Target, an ESX-1 secretion-associated protein from Gordonia (possibly one domain of it): MSVEDLVYQRELWSRRAAVARECGEELGELARSLARVVEWNYFGRDCVEGQSVYDGLAALIDSGVGTLERVASDAVALAAAATGAIRELESADGVGGTLIGGQ

Starting design, a 94-residue minibinder: EEEEEEEEEKEGSKQVFDFFKRLKRVLFRLFDEASPVPSDDDDAAKFAAVVANSNKSTLRFLEKFLDMFDAFAKKSDDGDRPKILKKLIDILMS

Predicted starting complex, target first:
């Protein structure tokens, strides 16, 4: 593996780590925003006559918050995995970084 | 009073639109970062697989949300709900 290939791989995984971490943080913020949908008022107050529809909204919001929290956790795990790939490249420095899959 | 009600409705619409715009942006950022998968890169394939599964889960939520919002609009004579649904669809399909 050339020095150019090592630099490319280091930059690639560094970018993946940064993007995954930023997206995980944003997904967590979105989950919290969704959990506070009552402050959006716009949806809930217009459904006073439709209690079953309001109950459906609350159940969907709870499910969505869980989904976004789970996806946020996965993104943080991806960031950690990408950071691990960078460490393996740095440990193999000068050898050609051939051990990305063996890290 | 009418201005106050209009401002509340517009602020609620902004919060909904901002939520979906941010969510769409996040999904696209993750997908774009995972998309170049060389055939011989197992770490890139693992990364892309987790991203694909995460995006699939989020899209399932969005589909259910749009279905319920559509049911809302059909059950109500409120003229603003069809407009909100149309804007949400436009945001997601753009």

The site lay along the target's helices, on a nonpolar strip that included L30, L34, L57, L60 and V71. Target W13, R15 and R16 stood at one end and W40 and F43 at the other, with acidic E22 and E26 along one edge. The starting binder covered this surface mainly with the first two of its three helices. All structures and binding outcomes here were computed, and none was checked by experiment.

## Trial 1: E9L, E33Y

For E9L with E33Y, the prediction was much weaker binding than the starting design, the first incumbent. Binder E33, on helix 1, had formed a salt bridge with target R15 and a backbone hydrogen bond to R16. Tyrosine still lay against target R16 and V19 but made neither bond, while binder L9 only grazed target Y42. The lost charge pair was the likelier cause, though neither substitution was tested alone.

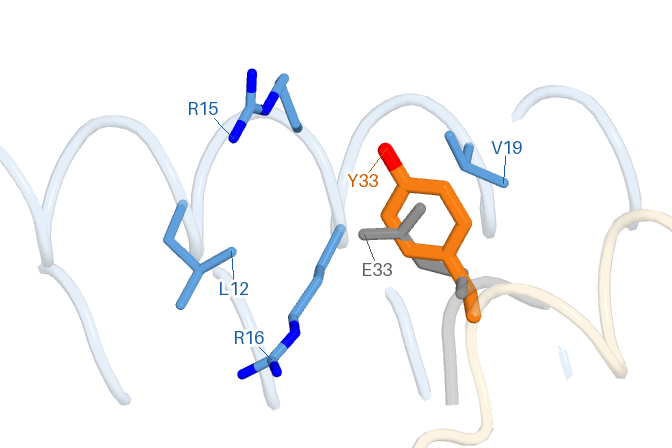
E33Y near target R15, R16 and V19, with the old side chain gray, the new one orange and target residues blue. Each close-up shows one of several predicted models, with close polar atoms joined by dashes; some don't hold up in repeat predictions, and the text doesn't count them.

## Trial 2: E9R, F65Y

When E9R and F65Y were made, predicted binding went down sharply. Binder Y65 met target L60 as phenylalanine had, and binder R9 brushed target Y42. However, the pose shifted, and binder E33 lost its hydrogen bond to target R16 while binder S54 left target V71. A hydroxyl beside a nonpolar patch may have forced the move.

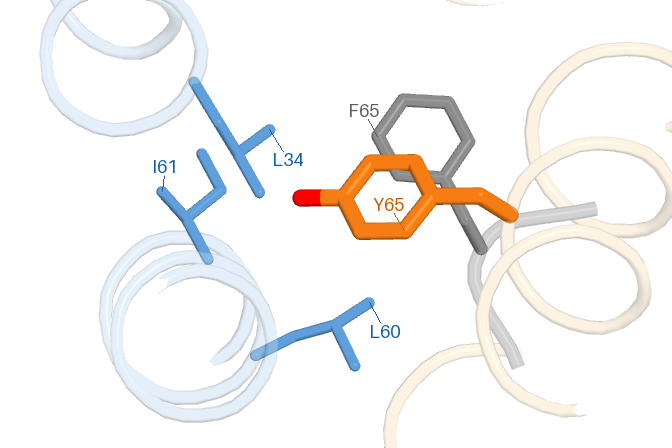
F65Y beside target L34, L60 and I61.

## Trial 3: P36G, A44G

With P36G and A44G, the modelled complex seemed about as tightly bound, and the incumbent stayed. Binder loop position 36 had no lasting contact either way, and position 44 only skimmed target W13 and R16. Binder E33 lost its hydrogen bond to target R16, apparently at little cost.

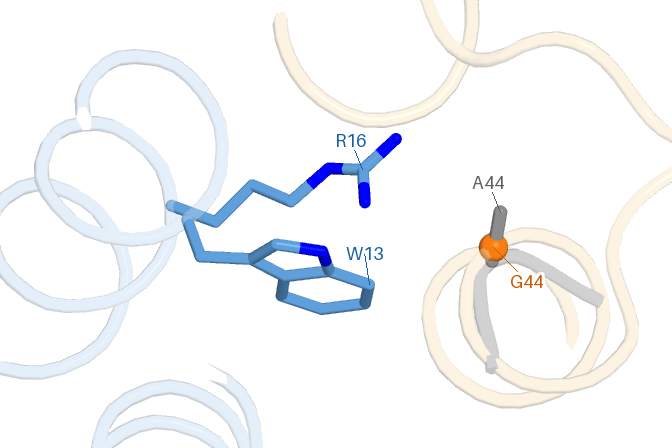
A44G next to target W13 and R16.

## Trial 4: K75L, I84E

K75L with I84E versus the incumbent: predicted weaker. Binder I84 had rested on target Y42, and binder K75 had lightly touched target V53, but neither replacement held a contact. Glutamate is a poor substitute for a nonpolar group against an aromatic ring, which may have contributed. At the far end, binder E33 also lost its bonds to target R15 and R16.

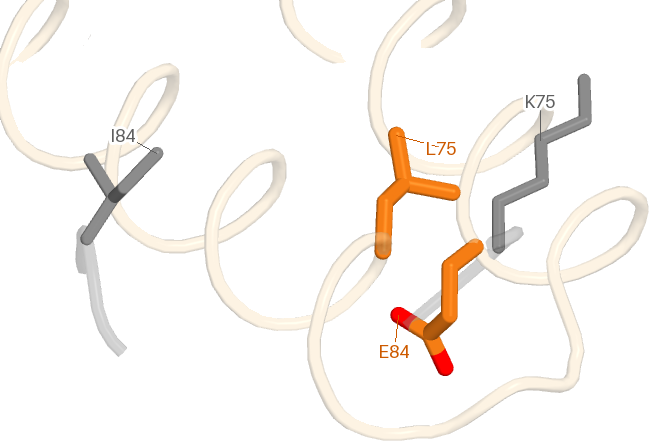
K75L and I84E, with the old binder laid onto the new pose and no target residue near enough to draw.

## Trial 5: E8Q, P36Q

For E8Q with P36Q, the computed call was essentially unchanged binding, and neither was kept. Binder position 8 stayed clear of the target. Binder Q36 gained a hydrogen bond to target R15, while binder E33 lost its own to target R16. These changes may have cancelled, or both may have mattered little.

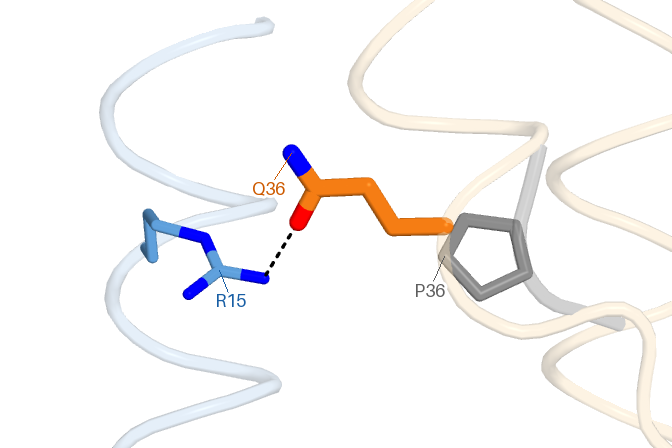
P36Q beside target R15.

## Trial 6: M68F

Making M68F raised predicted binding, and this design became the incumbent. Binder M68, on helix 2, had covered target G56, L57 and L60. Phenylalanine kept those contacts and also reached target V53. Glycine leaves an open spot on a helix surface, and in this pose the broad ring probably covered it more fully.

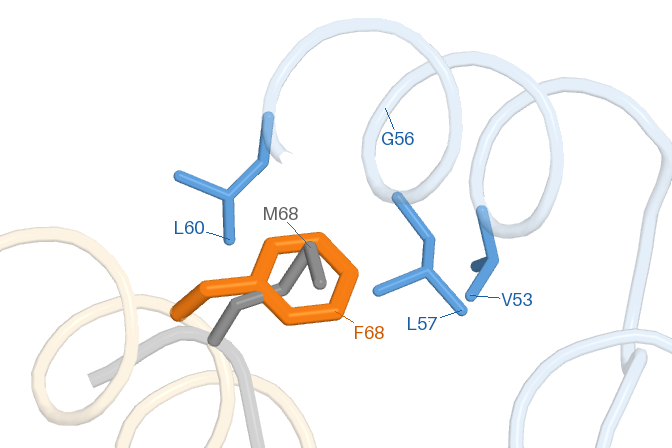
M68F with target V53, G56, L57 and L60.

## Trial 7: V50L, F68V

With V50L and F68V, the modelled complex seemed far more loosely bound. Binder L50 met target L78 as valine had. Binder V68 retained only target L60, giving up V53, G56 and L57, and binder E33 lost its salt bridge. Valine was probably too short for position 68, although V50L could have shared the blame.

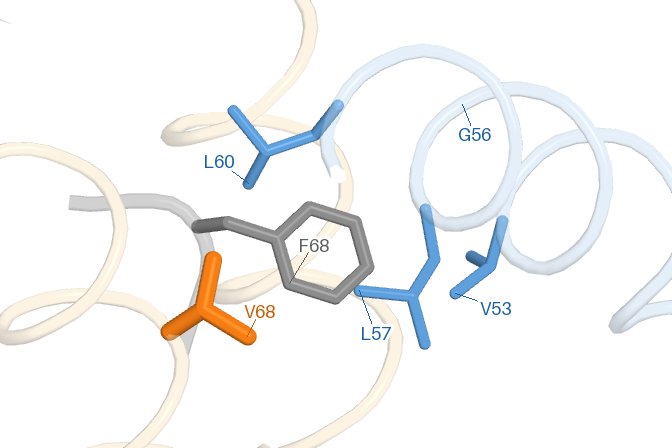
F68V with target V53, G56, L57 and L60.

## Trial 8: D40L

D40L against the incumbent: predicted far weaker. Binder D40 sat in an acidic loop with no lasting target contact, yet the variant could not be placed reliably on the target. The contacts did not explain this. Aspartate may have helped shape the turn into helix 2.

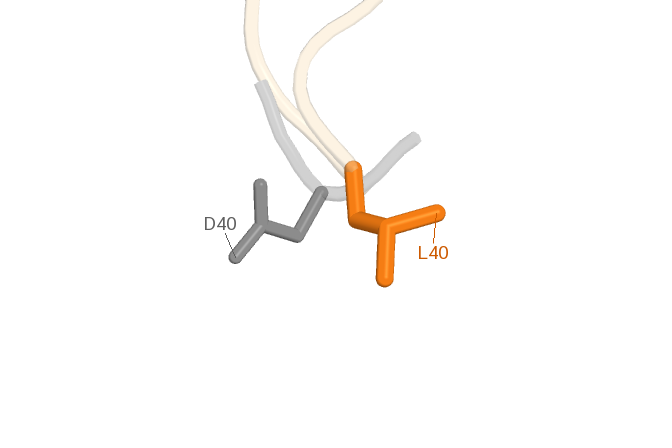
D40L, with no target residue close enough to draw.

## Trial 9: Q15K, A34Y

The prediction for Q15K with A34Y was greatly weakened binding. Both positions had been marginal. Binder K15 now leaned on target W40, while binder Y34 met target R16, A20 and L78 and hydrogen-bonded to the R16 backbone. Meanwhile, target R16 lost its contact with binder F47 and its hydrogen bond with binder E33. The bulky tyrosine may have displaced better interactions than it supplied.

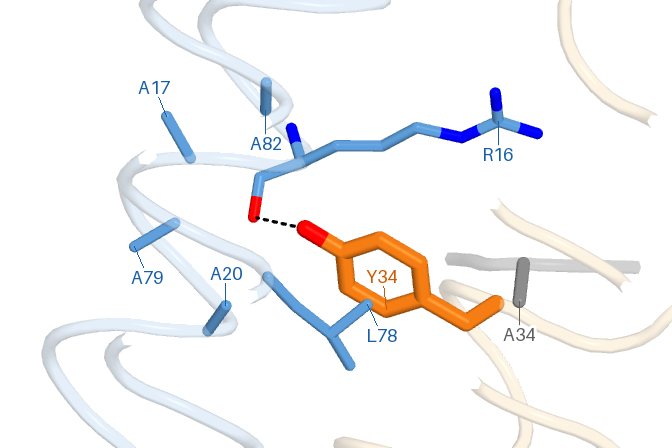
A34Y among target R16, A20, L78 and A82.

## Trial 10: Q15A, F61D

When Q15A and F61D were introduced, predicted binding fell steeply, and no dependable pose emerged. Binder Q15 had only brushed target E39 and W40, whereas binder F61 had nestled against target L34, L60 and G64. Burying a carboxylate in that nonpolar patch was the more plausible problem.

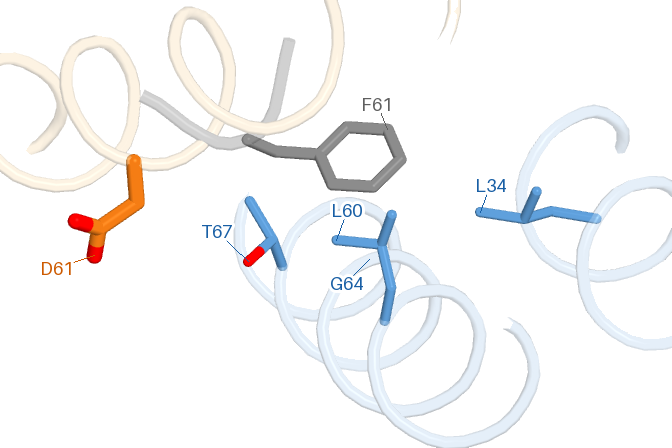
F61D near target L34, L60 and G64, with the variant laid onto the earlier design's pose.

## Trial 11: V37P, D43S

With V37P and D43S, the computed complex seemed much looser. Binder S43 kept the contact with target W13 and removed a negative charge near target E88, while binder position 37 made no lasting contact either way. The contacts left the loss unexplained, though proline may have constrained the loop unfavorably.

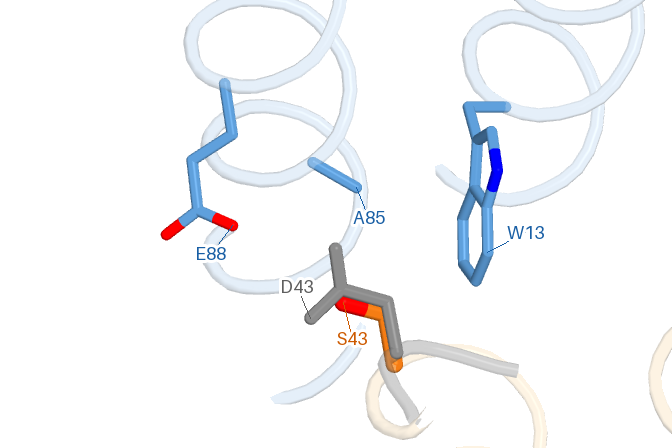
D43S near target W13, A85 and E88.

## Trial 12: I84W

I84W versus the incumbent: predicted roughly equivalent, and not carried forward. Binder I84, on helix 3, had touched target Y42 and F43, and tryptophan met only F43. Extra nonpolar bulk appeared to be tolerated here without adding anything.

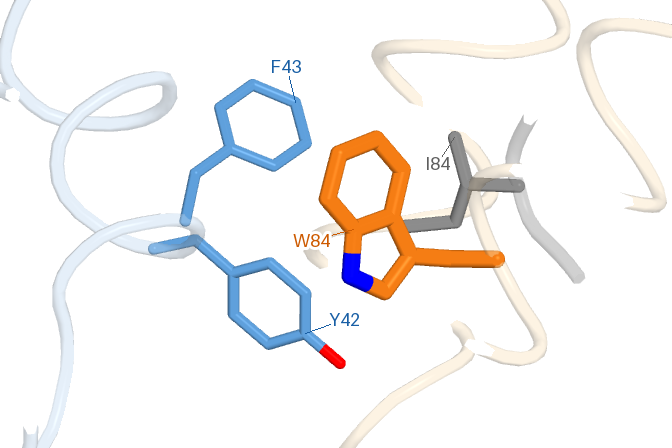
I84W beside target Y42 and F43.

## Trial 13: F61R

For F61R, the computed call was much weaker binding than the incumbent. Without the binder's ring against target L34, L60 and G64, the pose became uncertain. This single substitution isolated position 61 and, alongside F61D, suggested that the patch resisted charge of either sign.

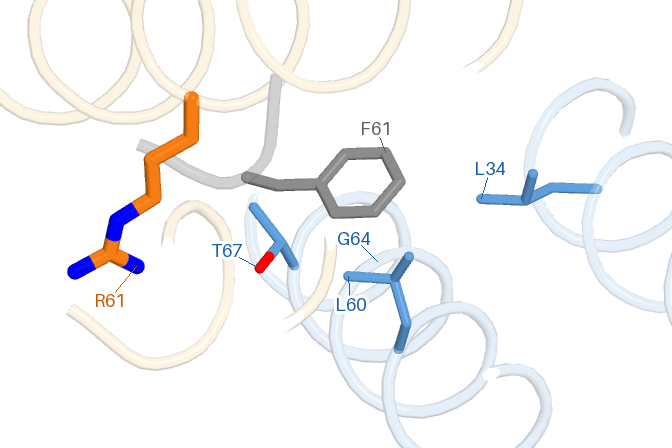
F61R with target L34, L60, G64 and T67.

## Trial 14: F19I

Making F19I lowered predicted binding. Binder F19 had reached from helix 1 to target L30, L34, W40 and L68, but isoleucine met only S33. Binder R22 also lost a salt bridge with target E29. The shorter, branched side chain was still nonpolar but seemed to lack the reach.

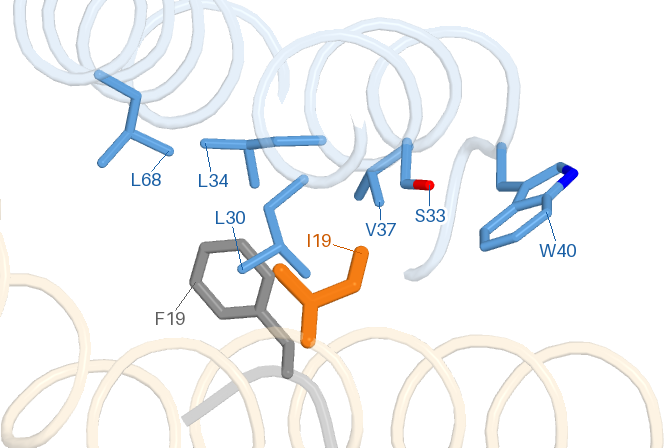
F19I among target L30, S33, L34, W40 and L68.

## Trial 15: E33K, S76R

With E33K and S76R, the modelled complex seemed far less tightly bound. Binder K33 kept only target V19, losing the bonds to R15 and R16, and binder R76 merely skirted target D46, C47 and E49. Placing a positive charge beside the target's arginines probably turned attraction into repulsion, though the pairing left this unproven.

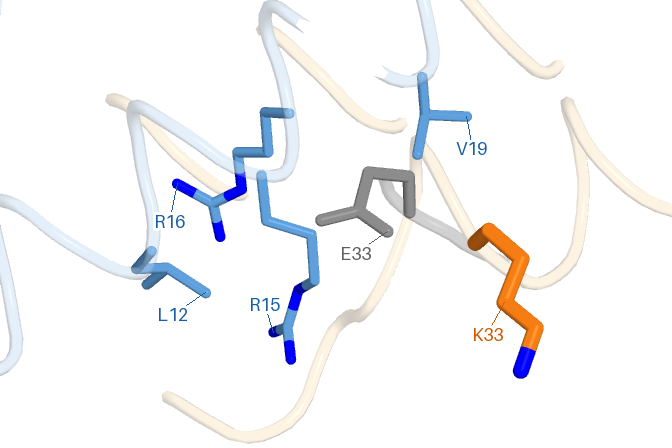
E33K near target R15, R16 and V19.

## Trial 16: F47S, F61L

F47S with F61L against the incumbent: predicted far weaker. Binder F47 had spanned target W13, R16 and L78, and serine retained only L78. Binder L61 held none of the ring's former contacts. The pose moved and the binder's E33 salt bridge broke, consistent with helix 2 losing aromatic anchors, though their shares could not be separated.

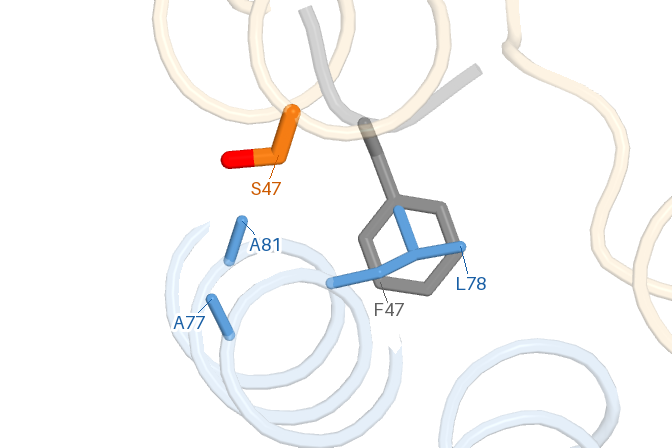
F47S near target A77, L78 and A81, with the old binder laid onto the new pose.

## Trial 17: K46H, S54I

The prediction for K46H with S54I was improved binding, and both entered the incumbent. Binder S54 had touched only target V71, whereas isoleucine extended across V71, D74 and A75. Binder H46 just grazed target L78, where lysine had made no lasting contact. Fuller nonpolar coverage at position 54 was the likelier source of the gain, but it was not isolated.

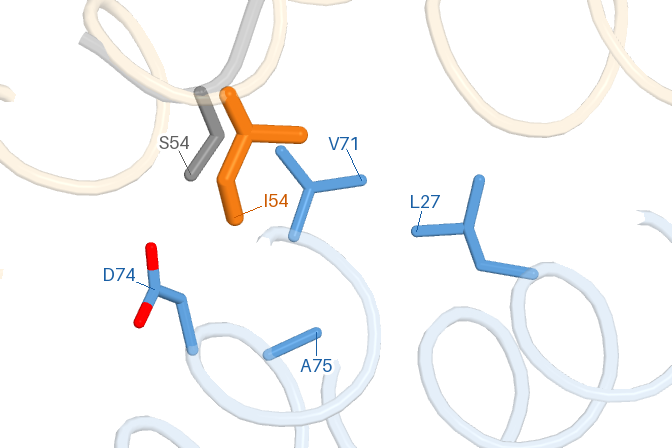
S54I with target L27, V71, D74 and A75.

## Trial 18: E33P, F47Y

When E33P and F47Y were made, predicted binding went down. Binder Y47 preserved the contacts with target W13, R16 and L78 and added a hydrogen bond to the R16 backbone. Binder P33 lost all of glutamate's contacts and may have disturbed the end of helix 1, which plausibly outweighed the new bond.

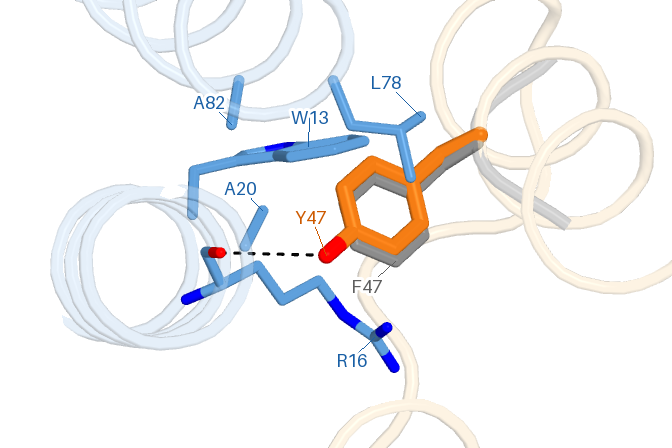
F47Y among target W13, R16, A20 and L78.

## Trial 19: F19R, F68Q

With F19R and F68Q, the modelled complex seemed more tightly bound, and both were kept. Binder R19 gave up target L34, W40 and L68 but stayed against L30, hydrogen-bonding to S33 and the E29 backbone. Binder Q68 left target V53 and G56, kept L57 and L60, and hydrogen-bonded to the L57 backbone.

The pose shifted, bringing binder F20 onto target L30 and moving binder L23 from target L30 to L27. Long side chains with polar tips can lie along leucines while bonding to nearby polar groups, which may have suited the new arrangement. Neither substitution could be credited alone.

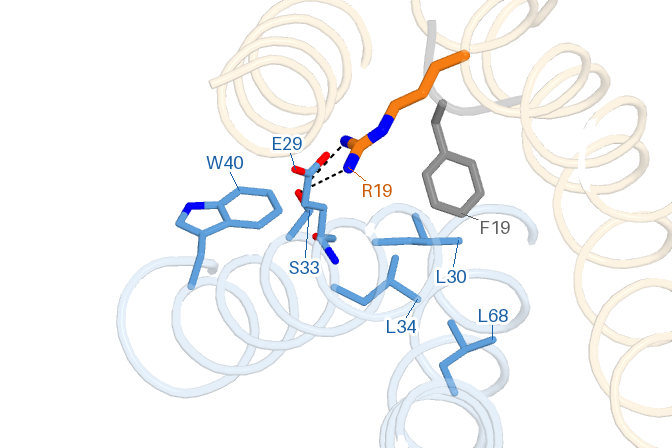
F19R near target E29, L30, S33 and W40.

## The best design and the target's preferences

The best design carried F19R, K46H, S54I and M68Q (by way of F68), and was predicted to bind far better than the start, with a confidently modelled interface.

Final sequence: EEEEEEEEEKEGSKQVFDRFKRLKRVLFRLFDEASPVPSDDDDAAHFAAVVANINKSTLRFLEKFLDQFDAFAKKSDDGDRPKILKKLIDILMS

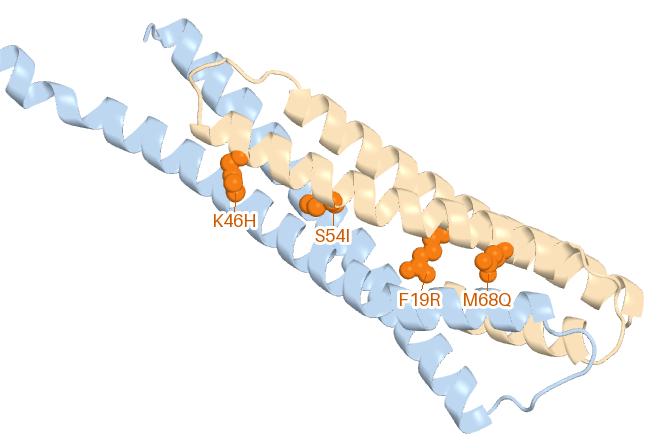
The whole final complex, with the target pale blue, the binder pale orange and side chains that differ from the start as orange spheres.

The predictions favored a nonpolar face on binder helix 2: an aromatic ring at 47 against target W13, R16 and L78, isoleucine at 54 over target V71 and A75, and phenylalanine at 61 against target L34, L60 and G64. On helix 1 they favored glutamate at 33, paired with target R15, although every replacement there came with another substitution. Binder R22 and R29 complemented target E26 and E22 but were never varied.

At binder positions 19 and 68, the predictions favored enough reach to meet target L30 and L57, respectively. Phenylalanines served, and arginine with glutamine did better as a pair in a shifted pose. Binder position 84 accepted isoleucine or tryptophan.

The predictions argued against charge at binder position 61, short branched residues at 19 or 68, and loss of the acid at 33. They also cautioned against bulk at 34, glutamate at 84 and leucine at loop position 40, even though D40 itself had no lasting contact with the target.